# Designing a minibinder against TsaE

The target is the bacterial tRNA threonylcarbamoyladenosine biosynthesis protein TsaE.

Target sequence: MSTKKKLNLPQEFLTSSPEETYLLAKKFVRHFLAKREASAKKRGATLICLEGELGSGKTVFVQGLADGLGVKERILSPTFVIFKKFKLAGLKGTKKEKKGLVKWENFYHFDCYRINEPAELLALGFENIIVFPGNIVCLEWPQKIKKILSGEVFWLKFEIVGKNKRKIFFSKKFF

Starting binder: EELTYDEYFALFFAVLRLVKEEAKNEGLDPDSDEFDKRFAKLAKELEKELEKENRRRRRRRRRR

In silico complex, binder last:
């Protein structure tokens, strides 16, 4: 009975270490995104926007997400090159499991820190990237390019609340 | 009767908090297969309870 009554609709999650932030991201992709996206009809890429200060845990979150997607390459913020693309082999156990399972083909990691105008991202083919349902896209500093976002977006806000403690607010936004 | 998207969203975070606390108390590695197995089991259990609760709420509204 008590577990039923504790099911809140939380918008925030507290982490007490980089490892917890990493874990949160890994579980989010494997236990929520992979299942939720399989049950919905998608018209575009899965977009995950990470807003927060330097050192707030955004890149650690990307590392956990990438691990959950099976990316074996090291994940570093692509601040100077703007983005990196990673080809996905698919999640373990998702090969022909059932019809309707999401099969992401590519993971994109954007860092918009050095972007001054959204047009810079458009010149890199951003619009083509976000319309393809086979893409999962993670963007650091997304407030820089809000004007060119479209569709349903996971918007995560990271706050530093202690030495190793972070608060991460999860929301869905529709642009 | 299936859960809504928002209910699945909330369920994920609730289950993650619960299993994380259990794992911490037992010394279970959160990056282990056993952690994921416990996550899946609890998620399924709570999903069923929420579906039952949703059906009961709809029946009460329909009565007047």
């Amino acid at each position: 009975m008590s577990t039923k009554k504790k099911l809140n609709l939380p918008q925030e999650f507290l982490t007490s270490s980089p490892e917890e932030t990493y874990l949160l991201a890994k579980k989010f992709v494997r236990h929520f995104l992979a299942k939720r996206e399989a049950s919905a009809k998608k018209r575009g890429a899965t977009l995950i926007c990470l807003e927060g200060e330097l050192g707030s845990g955004k890149t650690v979150f990307v590392q956990g997400l990438a691990d959950g997607l099976g990316v074996k390459e090291r994940i570093l913020s692509p601040t100077f090159v703007i983005f990196k693309k990673f080809k996905l082999a698919g999640l373990k156990g998702t090969k022909k499991e059932k019809k309707g399972l999401v099969k992401w083909e590519n993971f994109y990691h954007f860092d918009c820190y050095r972007i001054n105008e959204p047009a810079e991202l458009l010149a890199l083919g951003f619009e083509n990237i976000i319309v393809f349902p086979g893409n999962i896209v993670c963007l650091e500093w997304p407030q820089k390019i809000k004007k060119i976002l479209s569709g349903e977006v996971f918007w995560l806000k990271f706050e530093i609340v202690g030495k190793n403690k972070r608060k991460i607010f999860f929301s869905k936004k529709f642009f | 009767e299936e859960l809504t998207y928002d209910e699945y969203f909330a369920l994920f975070f609730a289950v993650l908090r619960l299993v994380k606390e259990e794992a911490k108390n037992e010394g279970l590695d959160p990056d282990s297969d056993e952690f994921d197995k416990r996550f899946a089991k609890l998620a399924k259990e709570l999903e069923k309870e929420l579906e039952k609760e949703n059906r009961r709420r709809r029946r009460r509204r329909r009565r007047r």

However plausible they seem, all structures and binding effects here are computed, not measured.

## p.Phe12Tyr, p.Arg17Phe and p.Glu49Arg

Binder Phe12 sits against target Lys27, Phe28, His31 and Phe32, Arg17 touches target Phe13 and hydrogen-bonds to the Glu12 backbone, and Glu49 grazes target Thr3. What happens when all three change?

The modelled interaction gets much weaker, and the starting design remains the incumbent. No reliable pose emerges. Burying a hydroxyl among aromatic rings could be costly, but any of the mutations may be responsible.

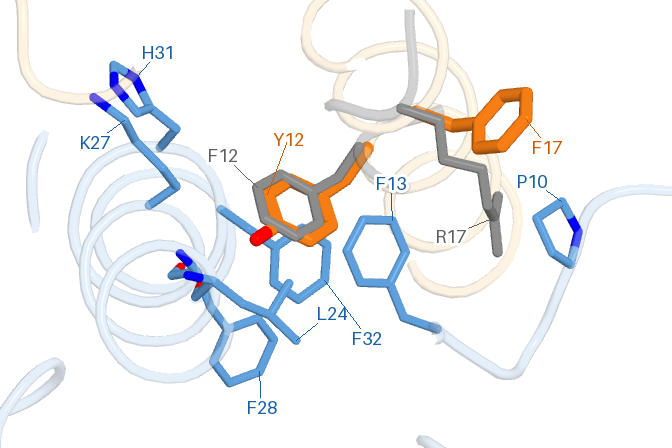
p.Phe12Tyr and p.Arg17Phe near target Phe13, Phe28 and Phe32, with old side chains gray, new ones orange and target residues blue. In every panel, a dashed line is a polar contact in that particular model; the text goes by what most predictions agree on, which may be fewer bonds.

## p.Tyr8Met and p.Asp31Gln

How does the binder fare without Tyr8, which brushes target Phe32, and loop residue Asp31, which pairs with target Lys26?

The result is a predicted loss. Met8 rests on target Arg36, while uncharged Gln31 only skims target Leu23. The missing salt bridge is a plausible cause.

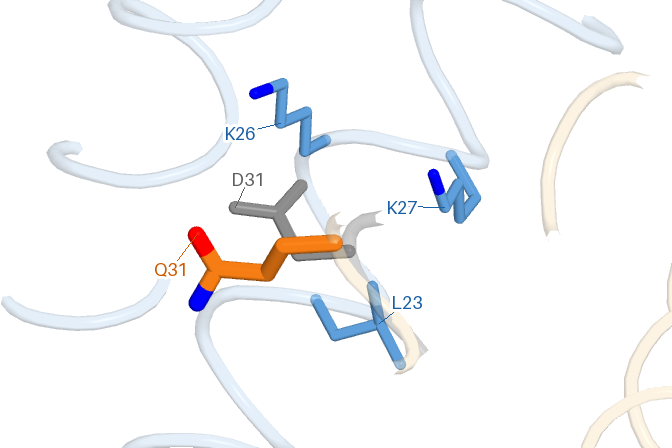
p.Asp31Gln beside target Leu23, Lys26 and Lys27.

## p.Ala10Glu and p.Leu50Phe

From opposite helices, binder Ala10 lightly touches target Leu7 and Leu50 packs against it. Is there room for larger residues?

This pair is predicted to be deleterious. Glu10 hardly reaches target Leu7 and Gln11, and Phe50 finds no lasting partner, perhaps fitting poorly where leucine sat. Binder Tyr8 gains target Lys35, but Phe9 loses target Phe28.

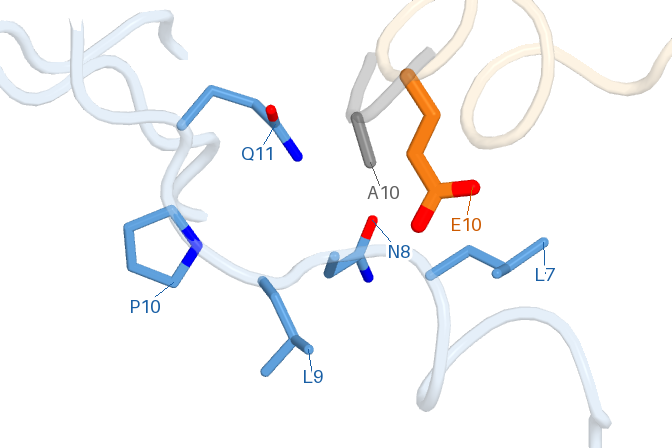
p.Ala10Glu along target Leu7 to Gln11.

## p.Glu1Gln and p.Ala10Glu

What if the mutation at Ala10, beside target Leu7, is paired with one at binder Glu1, which has no lasting target contact?

The modelled interaction is essentially unchanged, so the incumbent stays. Gln1 remains free, while Glu10 packs on target Leu7 and hydrogen-bonds to its backbone. Binder Phe9 again loses target Phe28, which points to p.Leu50Phe as the likelier source of the previous loss.

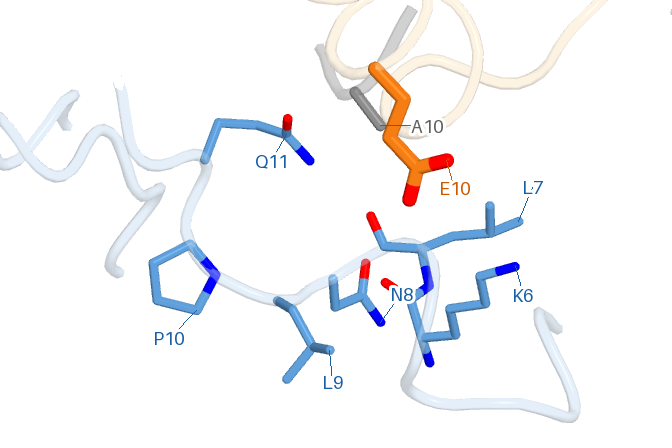
p.Ala10Glu along target Lys6 to Gln11.

## p.Lys20Arg and p.Phe39Trp

Binder Lys20 forms a salt bridge with target Glu20, and Phe39 leans on target His31. Can bulkier relatives take over?

A large predicted loss follows. Arg20 keeps the bridge and reaches target Phe13 and the Leu14 backbone, while Trp39 still meets His31. Binder Leu16 loses target Lys27, but other contacts appear, and the size of the loss remains unexplained.

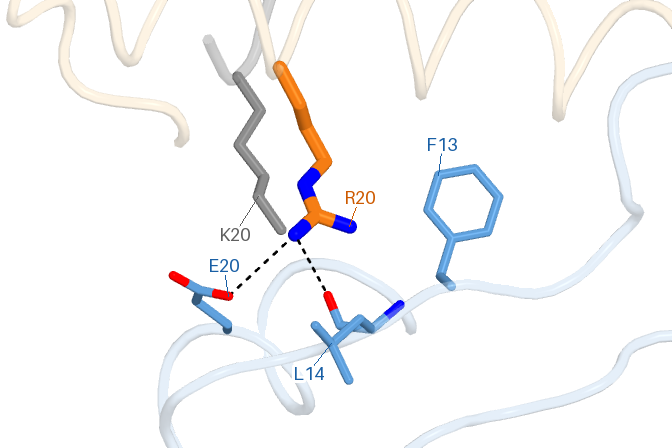
p.Lys20Arg with target Phe13, Leu14 and Glu20.

## p.Arg17Met and p.Lys20Asn

In the first helix, Arg17 engages target Phe13 and the Glu12 backbone, and Lys20 pairs with target Glu20. Will neutral side chains serve?

The candidate is predicted to be strongly deleterious. Met17 loses steady contact, and Asn20 merely brushes target Leu23. Binder Lys24 picks up target Glu20, apparently without making up for the lost polar interactions.

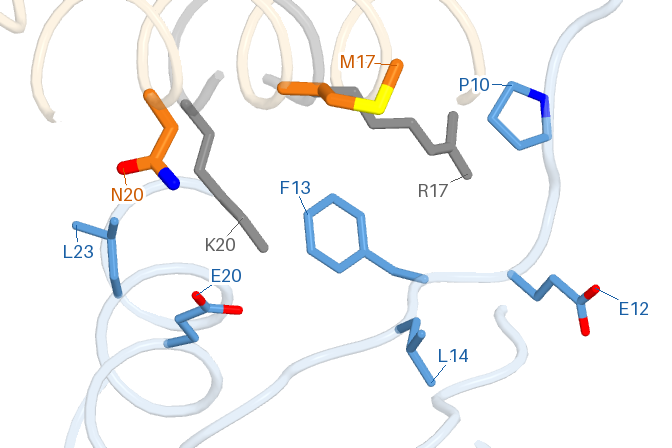
p.Arg17Met and p.Lys20Asn near target Glu12, Phe13, Glu20 and Leu23.

## p.Ala10Thr, p.Phe12Tyr and p.Glu49Trp

Binder Ala10 and Glu49 graze target Leu7 and Thr3, respectively, while Phe12 nestles against target Lys27, Phe28, His31 and Phe32. How does enlarging all three play out?

The predicted loss is large, with no dependable pose. Tyr12 again falls under suspicion, although both candidates carrying it also alter position 49.

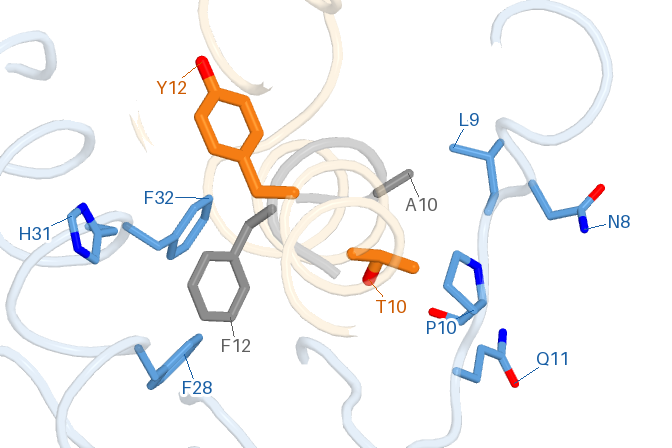
p.Phe12Tyr and p.Ala10Thr overlaid on the incumbent's pose, near target Leu9, Phe28, His31 and Phe32.

## p.Phe13Leu and p.Leu16Phe

Binder Phe13 touches target Phe13 and Phe170, and Leu16 touches target Phe13 and Lys27. What comes of moving the ring one turn along the helix?

The modelled interaction gets stronger, and this candidate becomes the incumbent. Leu13 retains target Phe13, while Phe16 adds target Leu23 and Leu24 to the old leucine's partners. Binder Phe12 also reaches Leu24. Fuller coverage of this hydrophobic patch probably outweighs the loss of Arg17's hydrogen bond and of Phe9's contact with target Phe154.

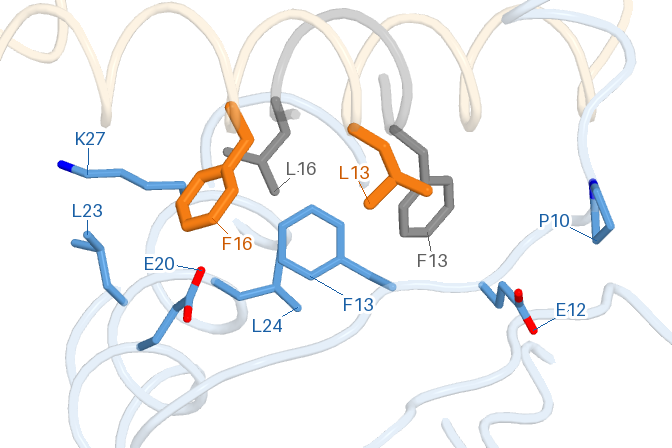
p.Leu16Phe and p.Phe13Leu against target Phe13, Leu23, Leu24 and Lys27.

## p.Glu47Asp and p.Arg57Leu

In the second helix, Glu47 pairs with target Lys35, and Arg57 has no steady partner. What do a shorter acid and a leucine bring?

They bring a predicted loss. Neither holds a target contact, and aspartate may be too short to reach Lys35. A new bridge from binder Asp36 to target Arg30 evidently does not compensate.

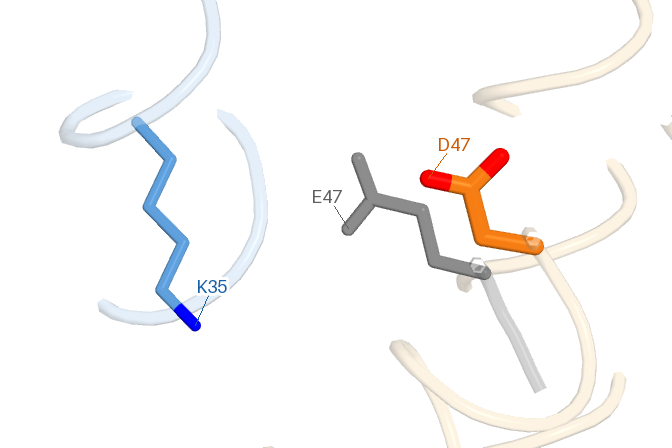
p.Glu47Asp and target Lys35.

## p.Glu7Ile and p.Asp33Val

Neither Glu7 nor Asp33 of the binder holds on to the target. Do hydrophobic replacements matter?

They are predicted to be neutral and are not kept. Ile7 skims target Leu9 and Val33 skims target Glu97, probably burying little surface.

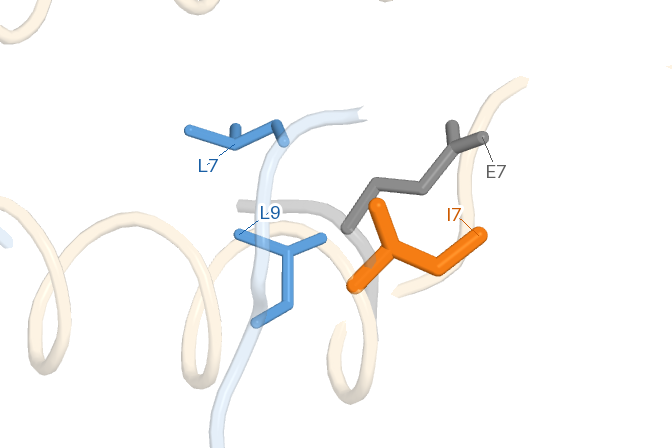
p.Glu7Ile near target Leu7 and Leu9.

## p.Leu46Ala and p.Glu47Arg

Binder Leu46 lacks a lasting contact, whereas Glu47 pairs with target Lys35. What follows from trimming one and reversing the other's charge?

The modelled interaction weakens. Neither new residue engages the target. As with aspartate, the Lys35 bridge disappears, suggesting that glutamate's length and charge both matter.

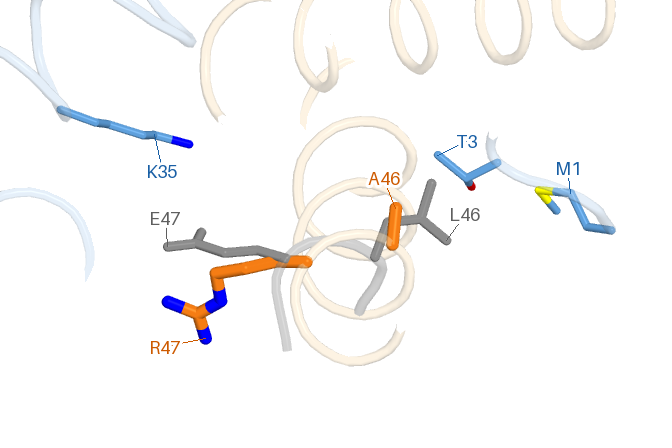
p.Glu47Arg and p.Leu46Ala with target Met1, Thr3 and Lys35.

## p.Phe9Ala and p.Leu13Ala

Binder Phe9 lies against target Gln11, Phe28, Phe32 and Phe170, with Leu13 on target Phe13. Is alanine enough at these sites?

The pair is predicted to be highly deleterious, leaving no trustworthy pose. Removing both side chains probably hollows out the hydrophobic core of the interface.

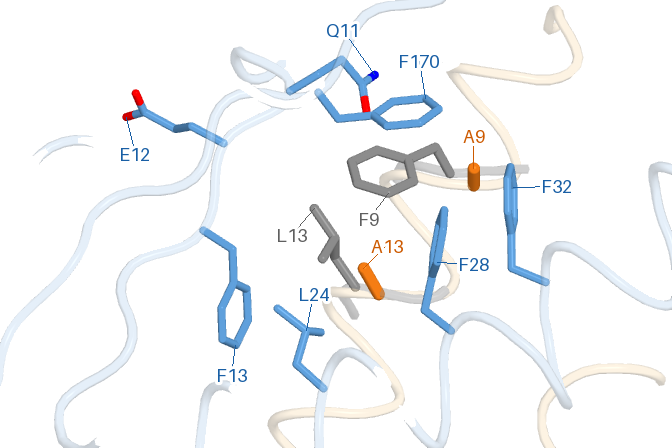
p.Phe9Ala and p.Leu13Ala overlaid on the incumbent's pose, facing target Phe13, Phe28, Phe32 and Phe170.

## p.Phe9Ile and p.Arg64Gln

What about a branched aliphatic residue for Phe9, among target Gln11, Phe28, Phe32 and Phe170, plus glutamine for the binder's unengaged terminal Arg64?

A predicted gain makes this the new incumbent. Ile9 keeps those partners, and Gln64 stays free. Binder Asp6 and Leu13 now reach target Gln11, and Leu13 also meets target Glu12, though Tyr5 loses target Arg36 and Glu37. The smaller residue may let the helix settle better, but its effect is not isolated.

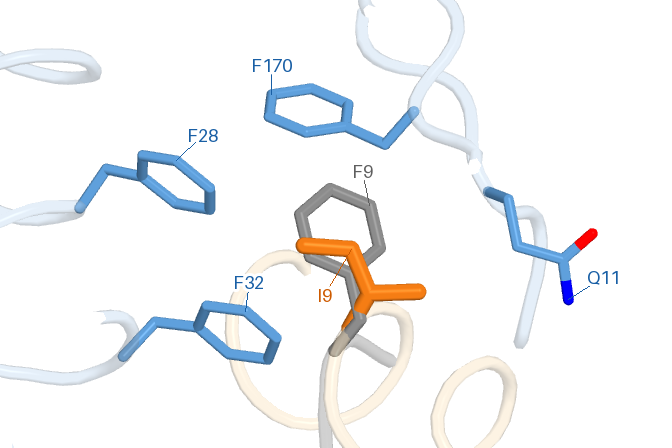
p.Phe9Ile among target Gln11, Phe28, Phe32 and Phe170.

## p.Tyr5Phe and p.Leu46Ala

Binder Tyr5 packs against target Phe32, Phe154, Ser171 and Lys172 and hydrogen-bonds to the Ser171 backbone, while Leu46 grazes target Thr3. Are the hydroxyl and the leucine needed?

The modelled interaction holds about level, and the incumbent stands. Phe5 loses the hydrogen bond but adds target Arg36 and Phe170, while binder Tyr8 lets go of Arg36. Packing may suffice at position 5. Ala46 makes no contact and seems tolerated, implicating p.Glu47Arg in the earlier loss.

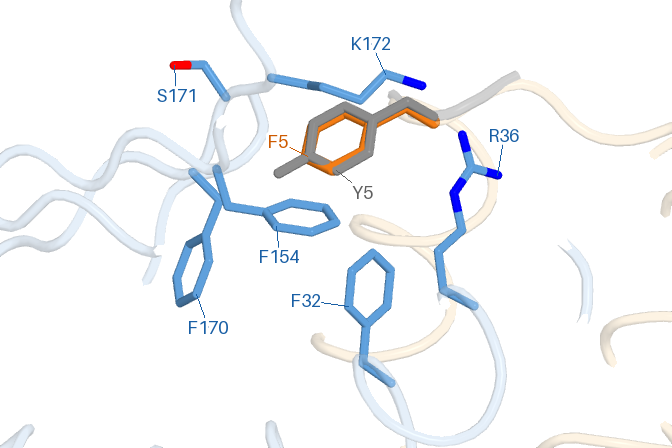
p.Tyr5Phe near target Phe32, Phe154, Phe170 and Ser171.

## p.Tyr5Arg and p.Phe16Leu

Binder Tyr5 occupies the site by target Phe32 and Phe154, and Phe16 covers target Phe13, Leu23, Leu24 and Lys27. Can arginine and leucine replace these rings?

The swap is predicted to be deleterious. Arg5 trades its packing for salt bridges with target Glu37 and Glu152, Leu16 misses Leu23, and binder Asp6 and Ile9 lose target Gln11. Exposed charge pairs may be poor substitutes for hydrophobic burial.

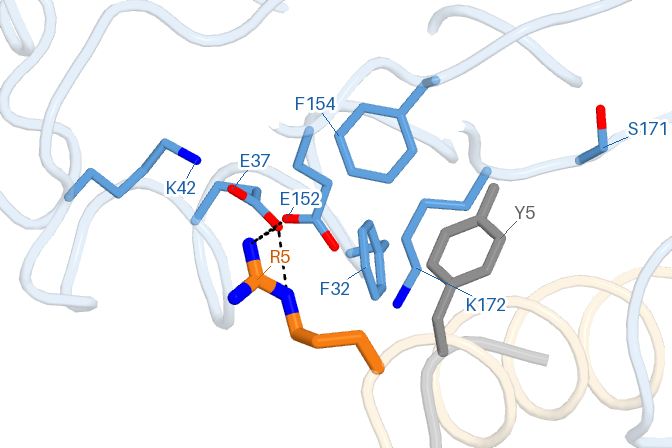
p.Tyr5Arg with target Phe32, Glu37, Glu152 and Phe154.

## p.Ala10Val and p.Leu11Phe

Binder Ala10 now rests on target Leu9, and Leu11 just reaches target Leu7. How does more hydrophobic bulk affect this edge?

The modelled interaction becomes far weaker. Val10 shifts to target Gln11, Phe11 finds no stable partner, and binder Tyr8 loses its hydrogen bond to target Arg36. Valine's low helix propensity could contribute, but the contacts hardly explain so large a drop.

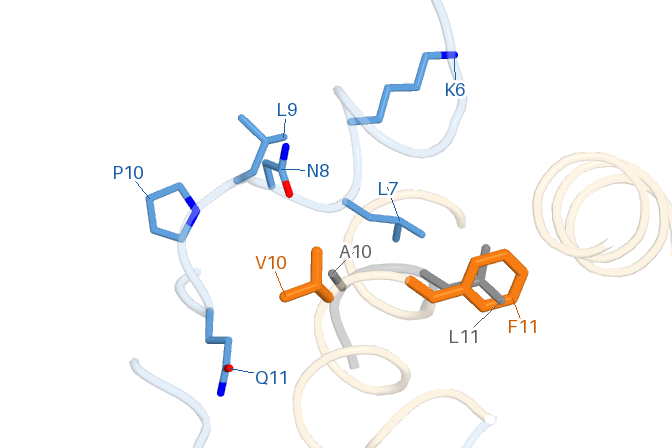
p.Ala10Val and p.Leu11Phe beside target Leu7, Leu9 and Gln11.

## p.Glu7Phe, p.Lys20Gly and p.Asp36Ala

Binder Glu7 has no steady partner, Lys20 engages target Glu20 and Leu23, and Asp36 pairs with target Lys27 and hydrogen-bonds to His31. What if all three charges go?

The outcome is a large predicted loss, and no convincing pose is found. Removing the salt bridges is a likely cause, and glycine may also loosen the helix.

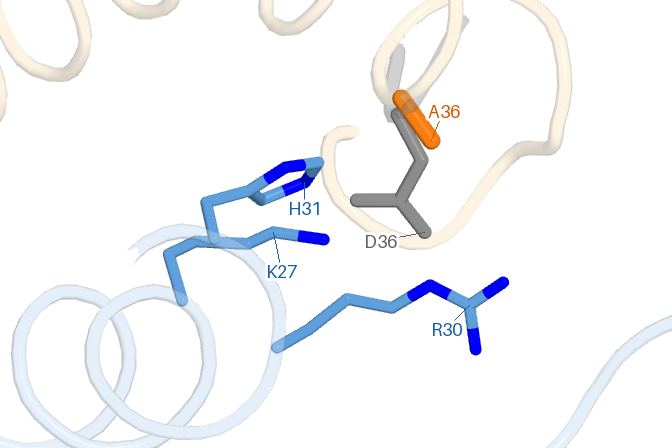
p.Asp36Ala overlaid on the incumbent's pose, near target Lys27, Arg30 and His31.

## p.Tyr5Met, p.Tyr8Ala and p.Ala10Gly

Binder Tyr5 contacts target Phe32, Phe154, Ser171 and Lys172, Tyr8 packs on and hydrogen-bonds to target Arg36, and Ala10 touches target Leu9. What does slimming all three do?

Together they are predicted to be beneficial, and the candidate takes over as incumbent. Met5 keeps Phe32, Phe154 and Lys172, Ala8 fits against Phe32 and Arg36, and Gly10 skims target Leu9 to Gln11. Binder Ile9 trades target Gln11 for Ser171, Leu13 gains target Pro10, and Glu49 hydrogen-bonds to target Thr3. Less bulk may permit a closer fit, though no single mutation can be credited.

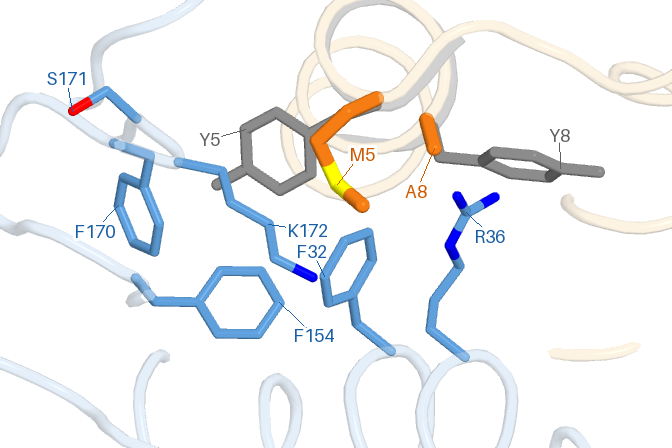
p.Tyr5Met and p.Tyr8Ala near target Phe32, Arg36, Phe154 and Lys172.

## The resulting design

The best design carries p.Tyr5Met, p.Tyr8Ala, p.Phe9Ile, p.Ala10Gly, p.Phe13Leu, p.Leu16Phe and p.Arg64Gln. Its modelled interaction is far stronger than the starting design's, and its pose is predicted with confidence.

Final binder: EELTMDEAIGLFLAVFRLVKEEAKNEGLDPDSDEFDKRFAKLAKELEKELEKENRRRRRRRRRQ

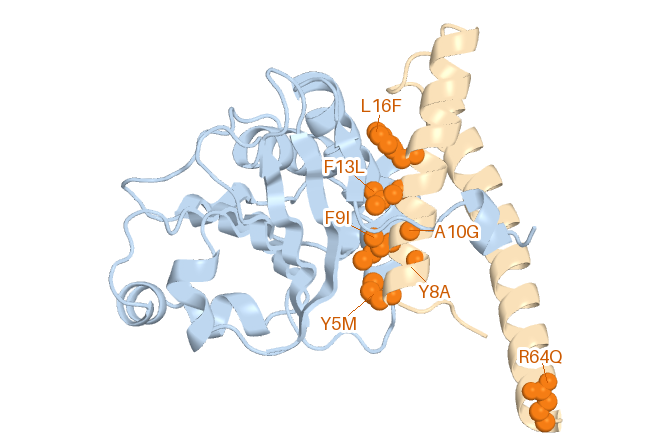
The final complex, with the target pale blue, the binder pale orange and the changed side chains as orange spheres.

## What the predictions favor

The predictions favor a hydrophobic face on the binder's first helix. Met5 and Ile9 cover the region around target Phe32, Phe154 and Phe170, and Leu13 lies on target Phe13. Binder Phe12 meets target Phe28 and Phe32, while Phe16 reaches target Leu23 and Leu24. Medium-sized aliphatic residues suit positions 5, 9 and 13, phenylalanine suits 12 and 16, and small residues work at 8 and 10.

Around this core, they favor complementary charges: binder Lys20 for target Glu20, Asp31 for target Lys26, Asp36 for target Lys27 and Arg30, and Glu47 for target Lys35. Binder Arg17, Phe39 and Leu50 also appear worth keeping.

Since the mutations come in groups, the warnings are inferences. The predictions argue against tyrosine at binder position 12, arginine at 5, alanine at both 9 and 13, valine at 10 with phenylalanine at 11, and shortening or reversing the acid at 47. Even an intact salt bridge is no guarantee, as the candidate with Arg20 and Trp39 shows.